# Side-chain replacements in a minibinder against a Gp49 family protein

A phenylalanine projected from a helix at the chosen site on the target, a Gp49 family protein from Pseudomonadota, with other nonpolar side chains beside it and charged ones farther out. All structures and binding changes described here were computational predictions, not experimental observations.

Target sequence: MLNDQAVEQEIQEKGLTAPRVTVDHIFSMMNRVSFFFSQPAGTTSTFCHAYLDQKFYLATGHSACVSPENFDAELGRTIAERNVREQVSKRLWELEGYRLYAQLNGEKPIT

Starting 65-residue binder: MSEEIYEFLKSEAEEFLDELERMGPEAAGIENQTQYVLELLEERRDDEEFLEYMEEKLEELEARV

This is the structural model for those sequences.
């Protein structure tokens, strides 16, 4: 079973150099991500909302506890943020994968 | 062994995150990239070559600070 470096070496050896979304590409996009928290009064819910360029919605992470006695504001934020970060990376891979597909297939701009 | 490398890199990245958090909002982008390193380390912790690649990325991030 090939690891990523072995796969890349085989790609170069076979001349399979068509464009693709890479870890480096997604890595660079992380610089453009921002997070906003909310905690509705009267609830144990904490939300973390992620945006690209402070405008384009990516994902929302959520934490809550059933018993109010277990609520901790800092822990709630940590859990919600961890959850949203996993969603952000998946979302960016999906969006960039489709964007590349559309470019390669000559799809017309949406008007 | 890949587990020992993973634990070392995780610890290094977490220490760097502590430093970045003290720097405030100007470091937010690098902080997000370092958090992504942690995600990738966990996802590929059994892949030594990938862990070496992440070490290089972490070193690049540290050099920007």

The binder's second and third helices faced this phenylalanine, F27, and its neighbors. Each variant carried one replacement in the binder and was compared with the parent, the best design up to that point.

## 1. Y36V

Y36, in the second helix, lay against target I26, F27, M30 and S89 and hydrogen-bonded to W93. Valine was strongly disfavored by the calculation, and the complex could not be modelled reliably. A short, branched side chain probably could not span this surface, and it had no hydroxyl to offer W93.

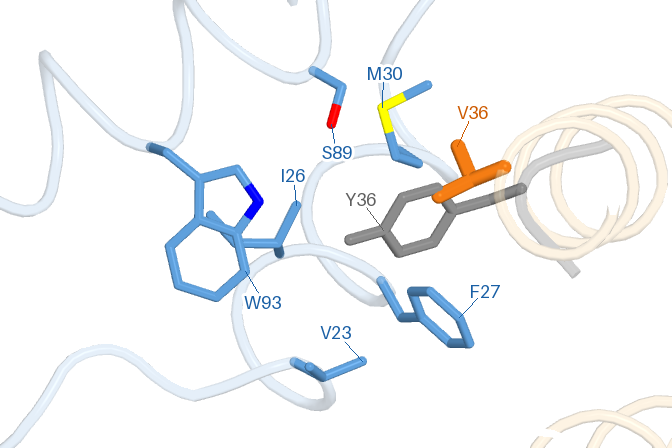
Y36V with target V23, I26, F27, M30, S89 and W93; close-ups show the old side chain in gray, the new one in orange and target residues in blue. Here and below, any dashes link polar atoms that lie close in one sampled model; the discussion ignores those that don't recur across predictions.

## 2. L40K

L40, one turn along the same helix, only grazed target V23. Predicted binding was weaker with lysine. K40 brushed target W93, while binder Y36 lost its hydrogen bond to that residue, N32 its bond to the target's M30 backbone, and Y53 its contact with target V23. A long, charged side chain seemed to unsettle this largely nonpolar region.

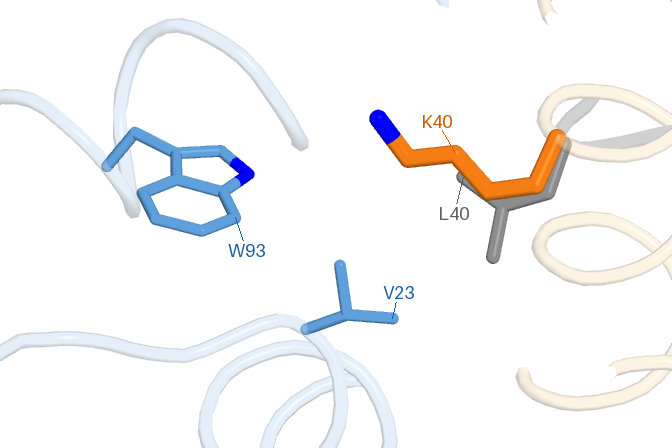
L40K with target V23 and W93.

## 3. L40H

Histidine next replaced the same leucine at the edge of target V23. It was predicted to weaken binding greatly, and no dependable binding arrangement emerged. A rigid, polar ring may have fitted poorly in the space that leucine occupied.

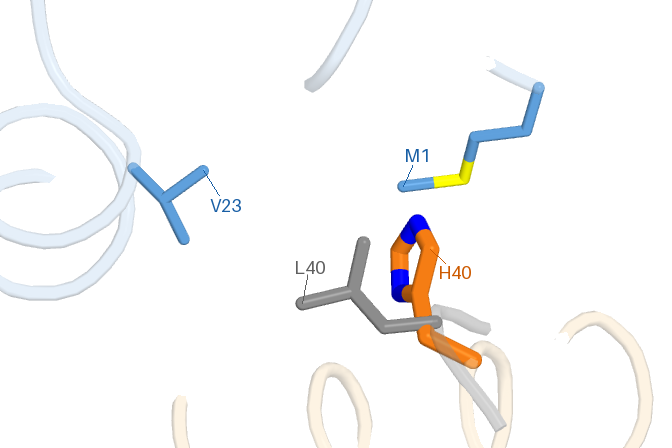
L40H with target M1 and V23.

## 4. K57Y

K57, in the third helix, formed a salt bridge with target D24 and rested against F27. Tyrosine was expected to reduce affinity sharply, and the binder's placement became uncertain. The replacement removed a positive charge and exchanged a flexible chain for a ring that may have crowded F27.

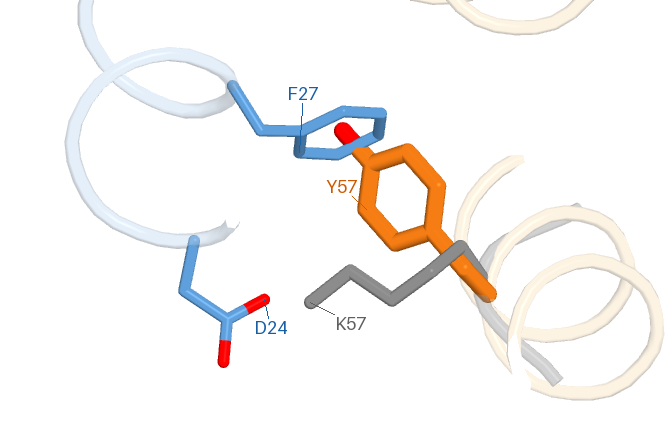
K57Y, laid onto the parent's pose, with target D24 and F27.

## 5. Y53R

Y53, also in the third helix, touched target V23 and hydrogen-bonded to D24. The calculation favored arginine, and this variant became the parent.

R53 formed a salt bridge with D4 in a target loop. Binder E49 also reached D4, and L40 and M54 settled against target F27. In exchange, binder K57 lost its salt bridge to target D24, and Q33 lost its contact with target M30 and its bond to the F27 backbone. The gain could have come from the new charge pair, the closer enclosure of F27, or both.

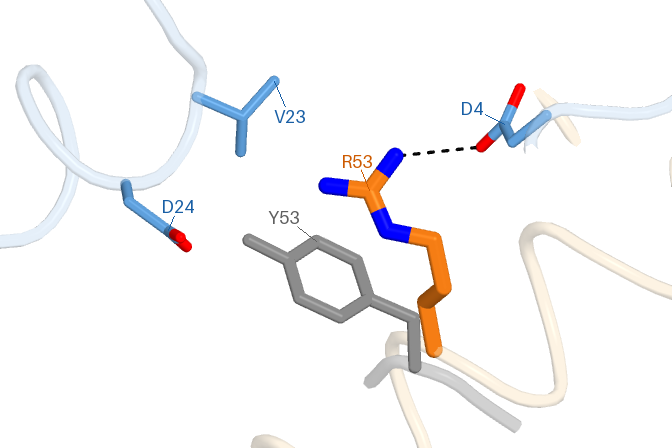
Y53R with target D4, V23 and D24.

## 6. Q33M

In the new parent, Q33 of the second helix lay against target F27 and hydrogen-bonded to N31. Predicted binding was much weaker with methionine. M33 touched both residues but made no hydrogen bond, and binder E49 lost contact with target D4. Nonpolar contact was apparently a poor substitute for glutamine's amide.

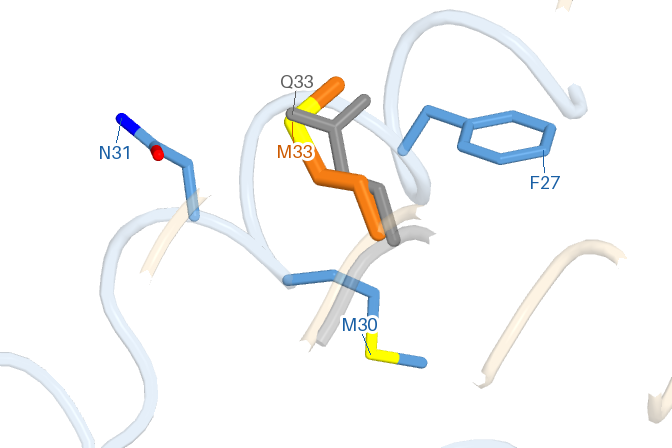
Q33M with target F27, M30 and N31.

## 7. K57Y

Tyrosine was introduced at position 57 in the Y53R background, where lysine touched target F27 without pairing with D24. The calculation strongly disfavored it and gave no reliable complex. Since this parent had no D24 salt bridge at this position to lose, poor accommodation of the ring became the likelier explanation.

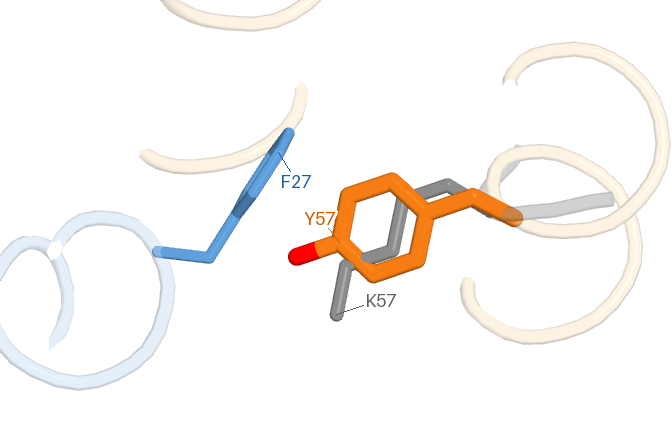
K57Y, laid onto the parent's pose, with target F27.

## 8. M54L

M54, in the third helix, rested against target F27. Leucine left predicted binding essentially unchanged and was not retained. L54 made only glancing contact with target L2 and F27, while binder E49 lost a contact with target N3 and R53 its salt bridge to D4. These contacts seemed individually dispensable.

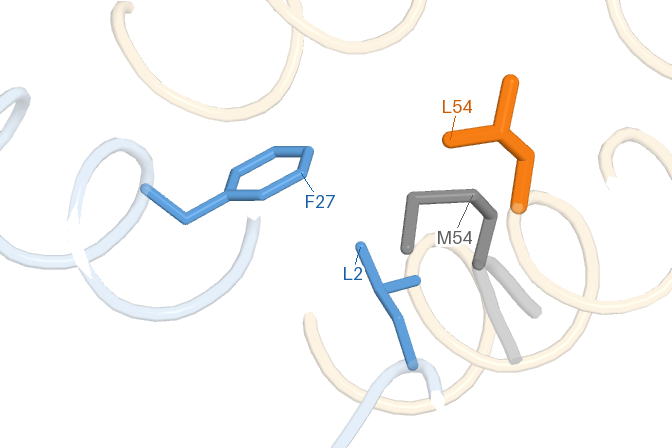
M54L with target L2 and F27.

## 9. Q35F

Q35, in the second helix, lay alongside target R85. Phenylalanine was predicted to strengthen binding and was carried forward with Y53R. F35 kept the same partner, so no new contact explained the gain. An aromatic face can, however, cover arginine's aliphatic stem or interact with its positive charge, and may have suited R85 better than an amide did.

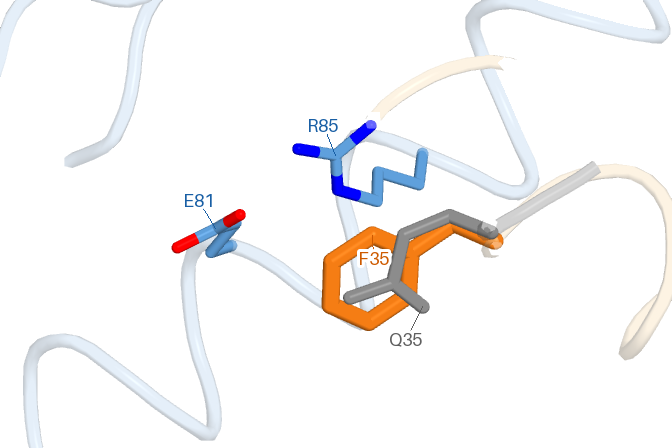
Q35F with target E81 and R85.

## 10. M1G

M1, at the binder's amino terminus, had no consistent contact with the target. The calculation was indifferent to glycine, and the parent was kept. G1 likewise stayed off the interface. Binder E49 gained a contact with target Q5, to no evident benefit.

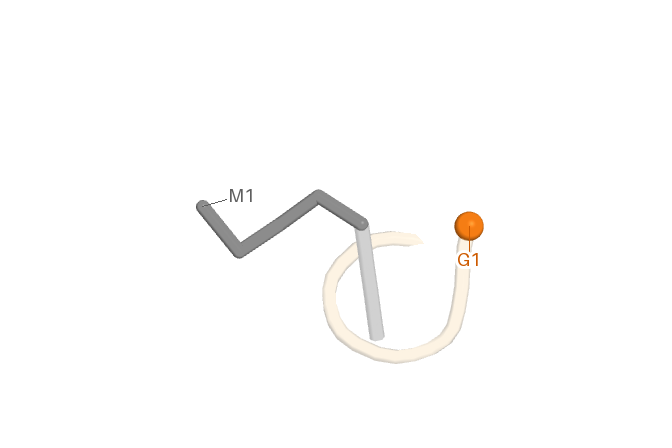
M1G, with no target residue near enough to be drawn.

## 11. Y36Q

Binder Y36 still touched target I26, F27, M30 and S89 and hydrogen-bonded to W93. With glutamine, predicted binding was far weaker and the binder could not be placed with confidence. Neither a polar amide nor the earlier nonpolar valine had sufficed, suggesting a need for the broad ring, perhaps together with its hydroxyl.

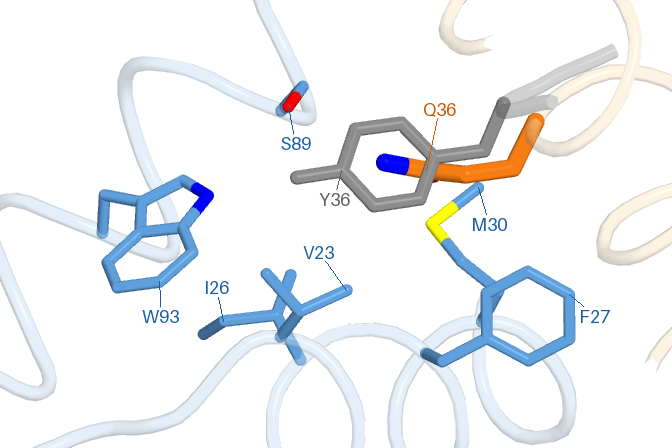
Y36Q with target V23, I26, F27, M30, S89 and W93.

## 12. E49K

E49, in the third helix, made marginal contact with target Q5. Reversing its charge had no appreciable effect on expected affinity, and the replacement was set aside. K49 skimmed target N3 and Q5, and binder R53 gained a salt bridge with target D24. Position 49 was probably too peripheral for its charge to matter much.

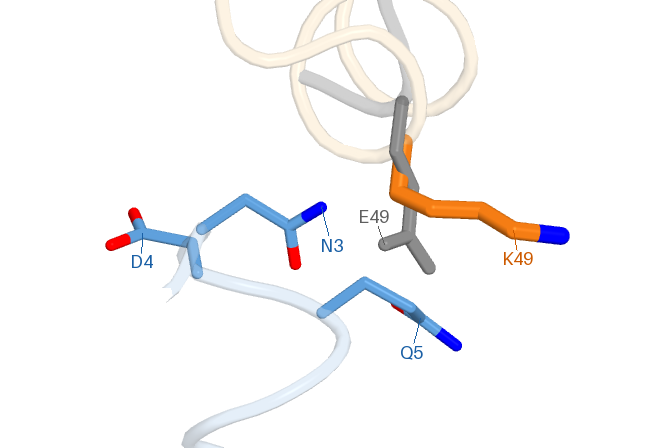
E49K with target N3, D4 and Q5.

## 13. K57Y

K57 still rested on target F27 when tyrosine was tested in the parent bearing both Y53R and Q35F. A large loss of affinity was predicted, again without a trustworthy model of the complex. The recurrence across backgrounds pointed to a local problem, most plausibly a stiff ring where a slender chain had fitted.

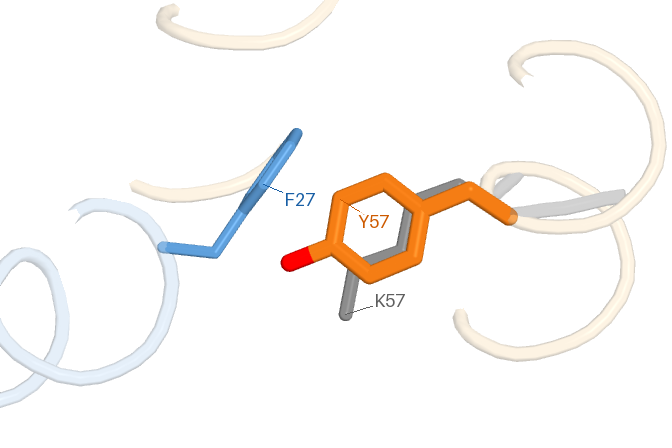
K57Y, laid onto the parent's pose, with target F27.

## 14. E39D

E39, in the second helix, hydrogen-bonded to target S89. Aspartate was predicted to weaken binding. D39 only brushed target R85 and S89, and the hydrogen bond was gone. The charge was unchanged, but a side chain one methylene shorter apparently lacked the reach.

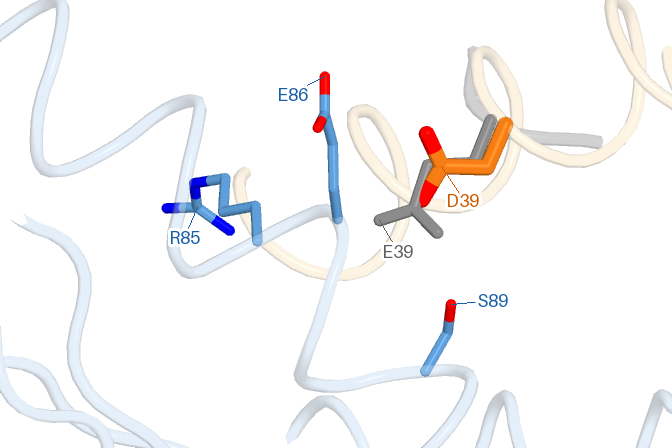
E39D with target R85, E86 and S89.

## 15. L40F

Binder L40 had been in contact with target F27 since Y53R. Phenylalanine here was heavily disfavored by the calculation, which left the binding arrangement unresolved. Together with the lysine and histidine results, this suggested that nonpolar character alone was insufficient and that leucine's size and shape also mattered.

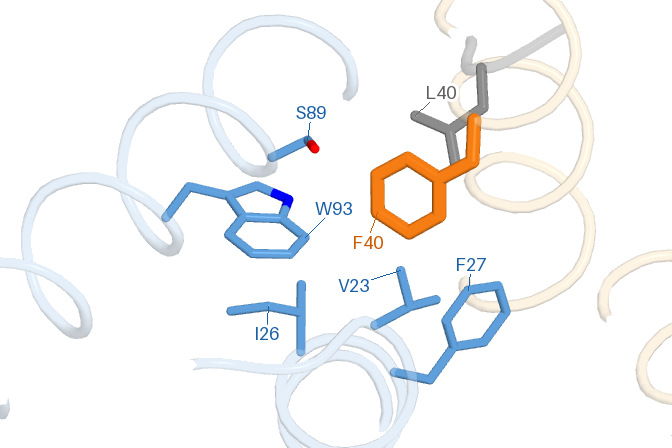
L40F with target V23, I26, F27, S89 and W93.

## 16. G29I

G29, in the second helix, was just within reach of target N31. Isoleucine was expected to reduce affinity substantially. Yet I29 pressed against N31, and binder Q33 regained its hydrogen bond to the target's F27 backbone. The contacts did not account for the loss; a branched side chain may have strained a spot suited to glycine.

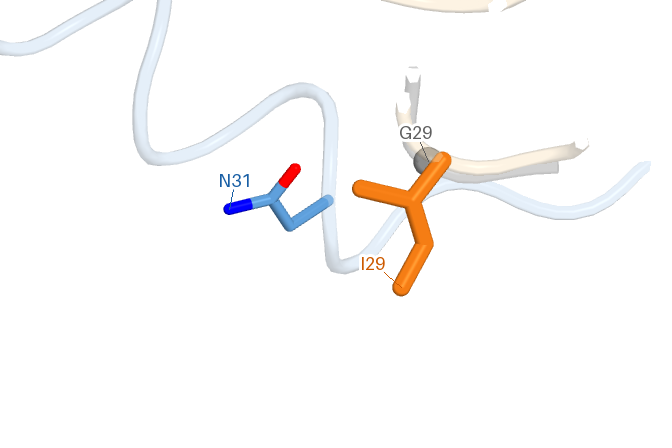
G29I with target N31.

## 17. L61I

L61, in the third helix, had touched target F27 in the starting design but no longer did so consistently. Predicted binding was stronger with isoleucine, and the replacement was kept.

I61 lay against F27. Binder K57 recovered its salt bridge with target D24, R64 hydrogen-bonded to target N31, and Q33 exchanged its bond to N31 for one to the F27 backbone. Moving the side-chain branch closer to the backbone may have seated the third helix more snugly.

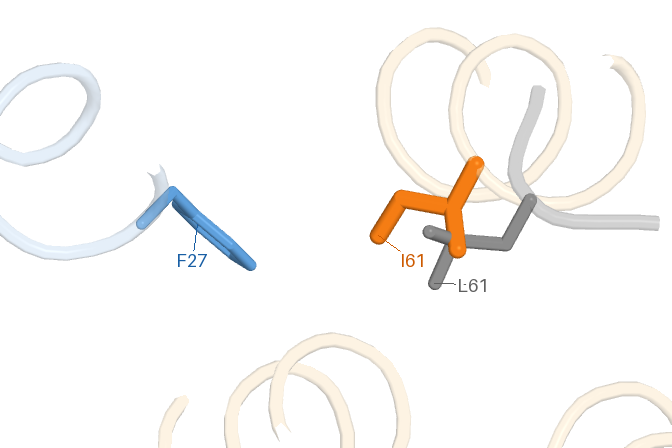
L61I with target F27.

## The resulting design

The best design combined Y53R, Q35F and L61I. Its predicted binding was much stronger than that of the starting binder, and its interface was modelled with confidence.

Final sequence: MSEEIYEFLKSEAEEFLDELERMGPEAAGIENQTFYVLELLEERRDDEEFLERMEEKLEEIEARV

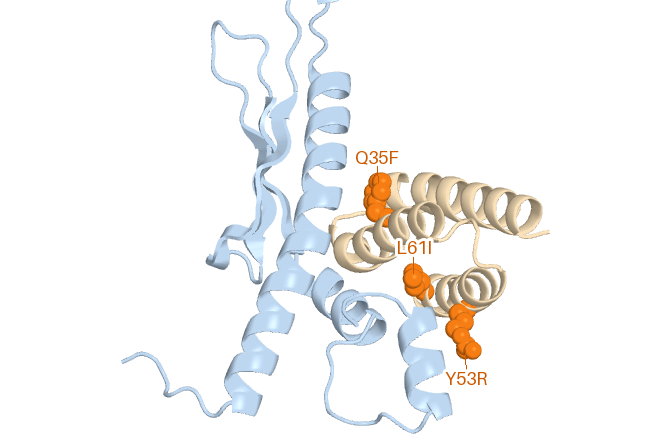
The final complex, with the target in pale blue, the binder in pale orange and side chains that differ from the start as orange spheres.

## What the predictions favored

The predictions favored enclosing target F27, which binder Q33, Y36, V37, L40, M54, K57 and I61 surrounded in the final model. Position 36 called for tyrosine, spanning the nonpolar patch and bonding to target W93. Leucine was preferred at 40, flexible lysine at 57 and isoleucine at 61, while 54 accepted methionine or leucine.

Around this center, the calculation favored an aromatic ring at 35 against target R85, a glutamate at 39 long enough to reach target S89, and a hydrogen-bonding glutamine at 33. Binder N32, never varied, bonded to target R85 and the backbone of M30 and V33. Positive side chains complemented the target's aspartates, with K57 pairing with D24. Arginine was favored at 53, although binder R44 was the partner of target D4 in the final model.

The predictions argued against smaller side chains at 36 or 39, rings at 40 or 57, lysine at 40, methionine at 33 and a bulky branch at 29. The replacements at peripheral positions 1 and 49 made little difference, and an added contact did not by itself mean stronger predicted binding.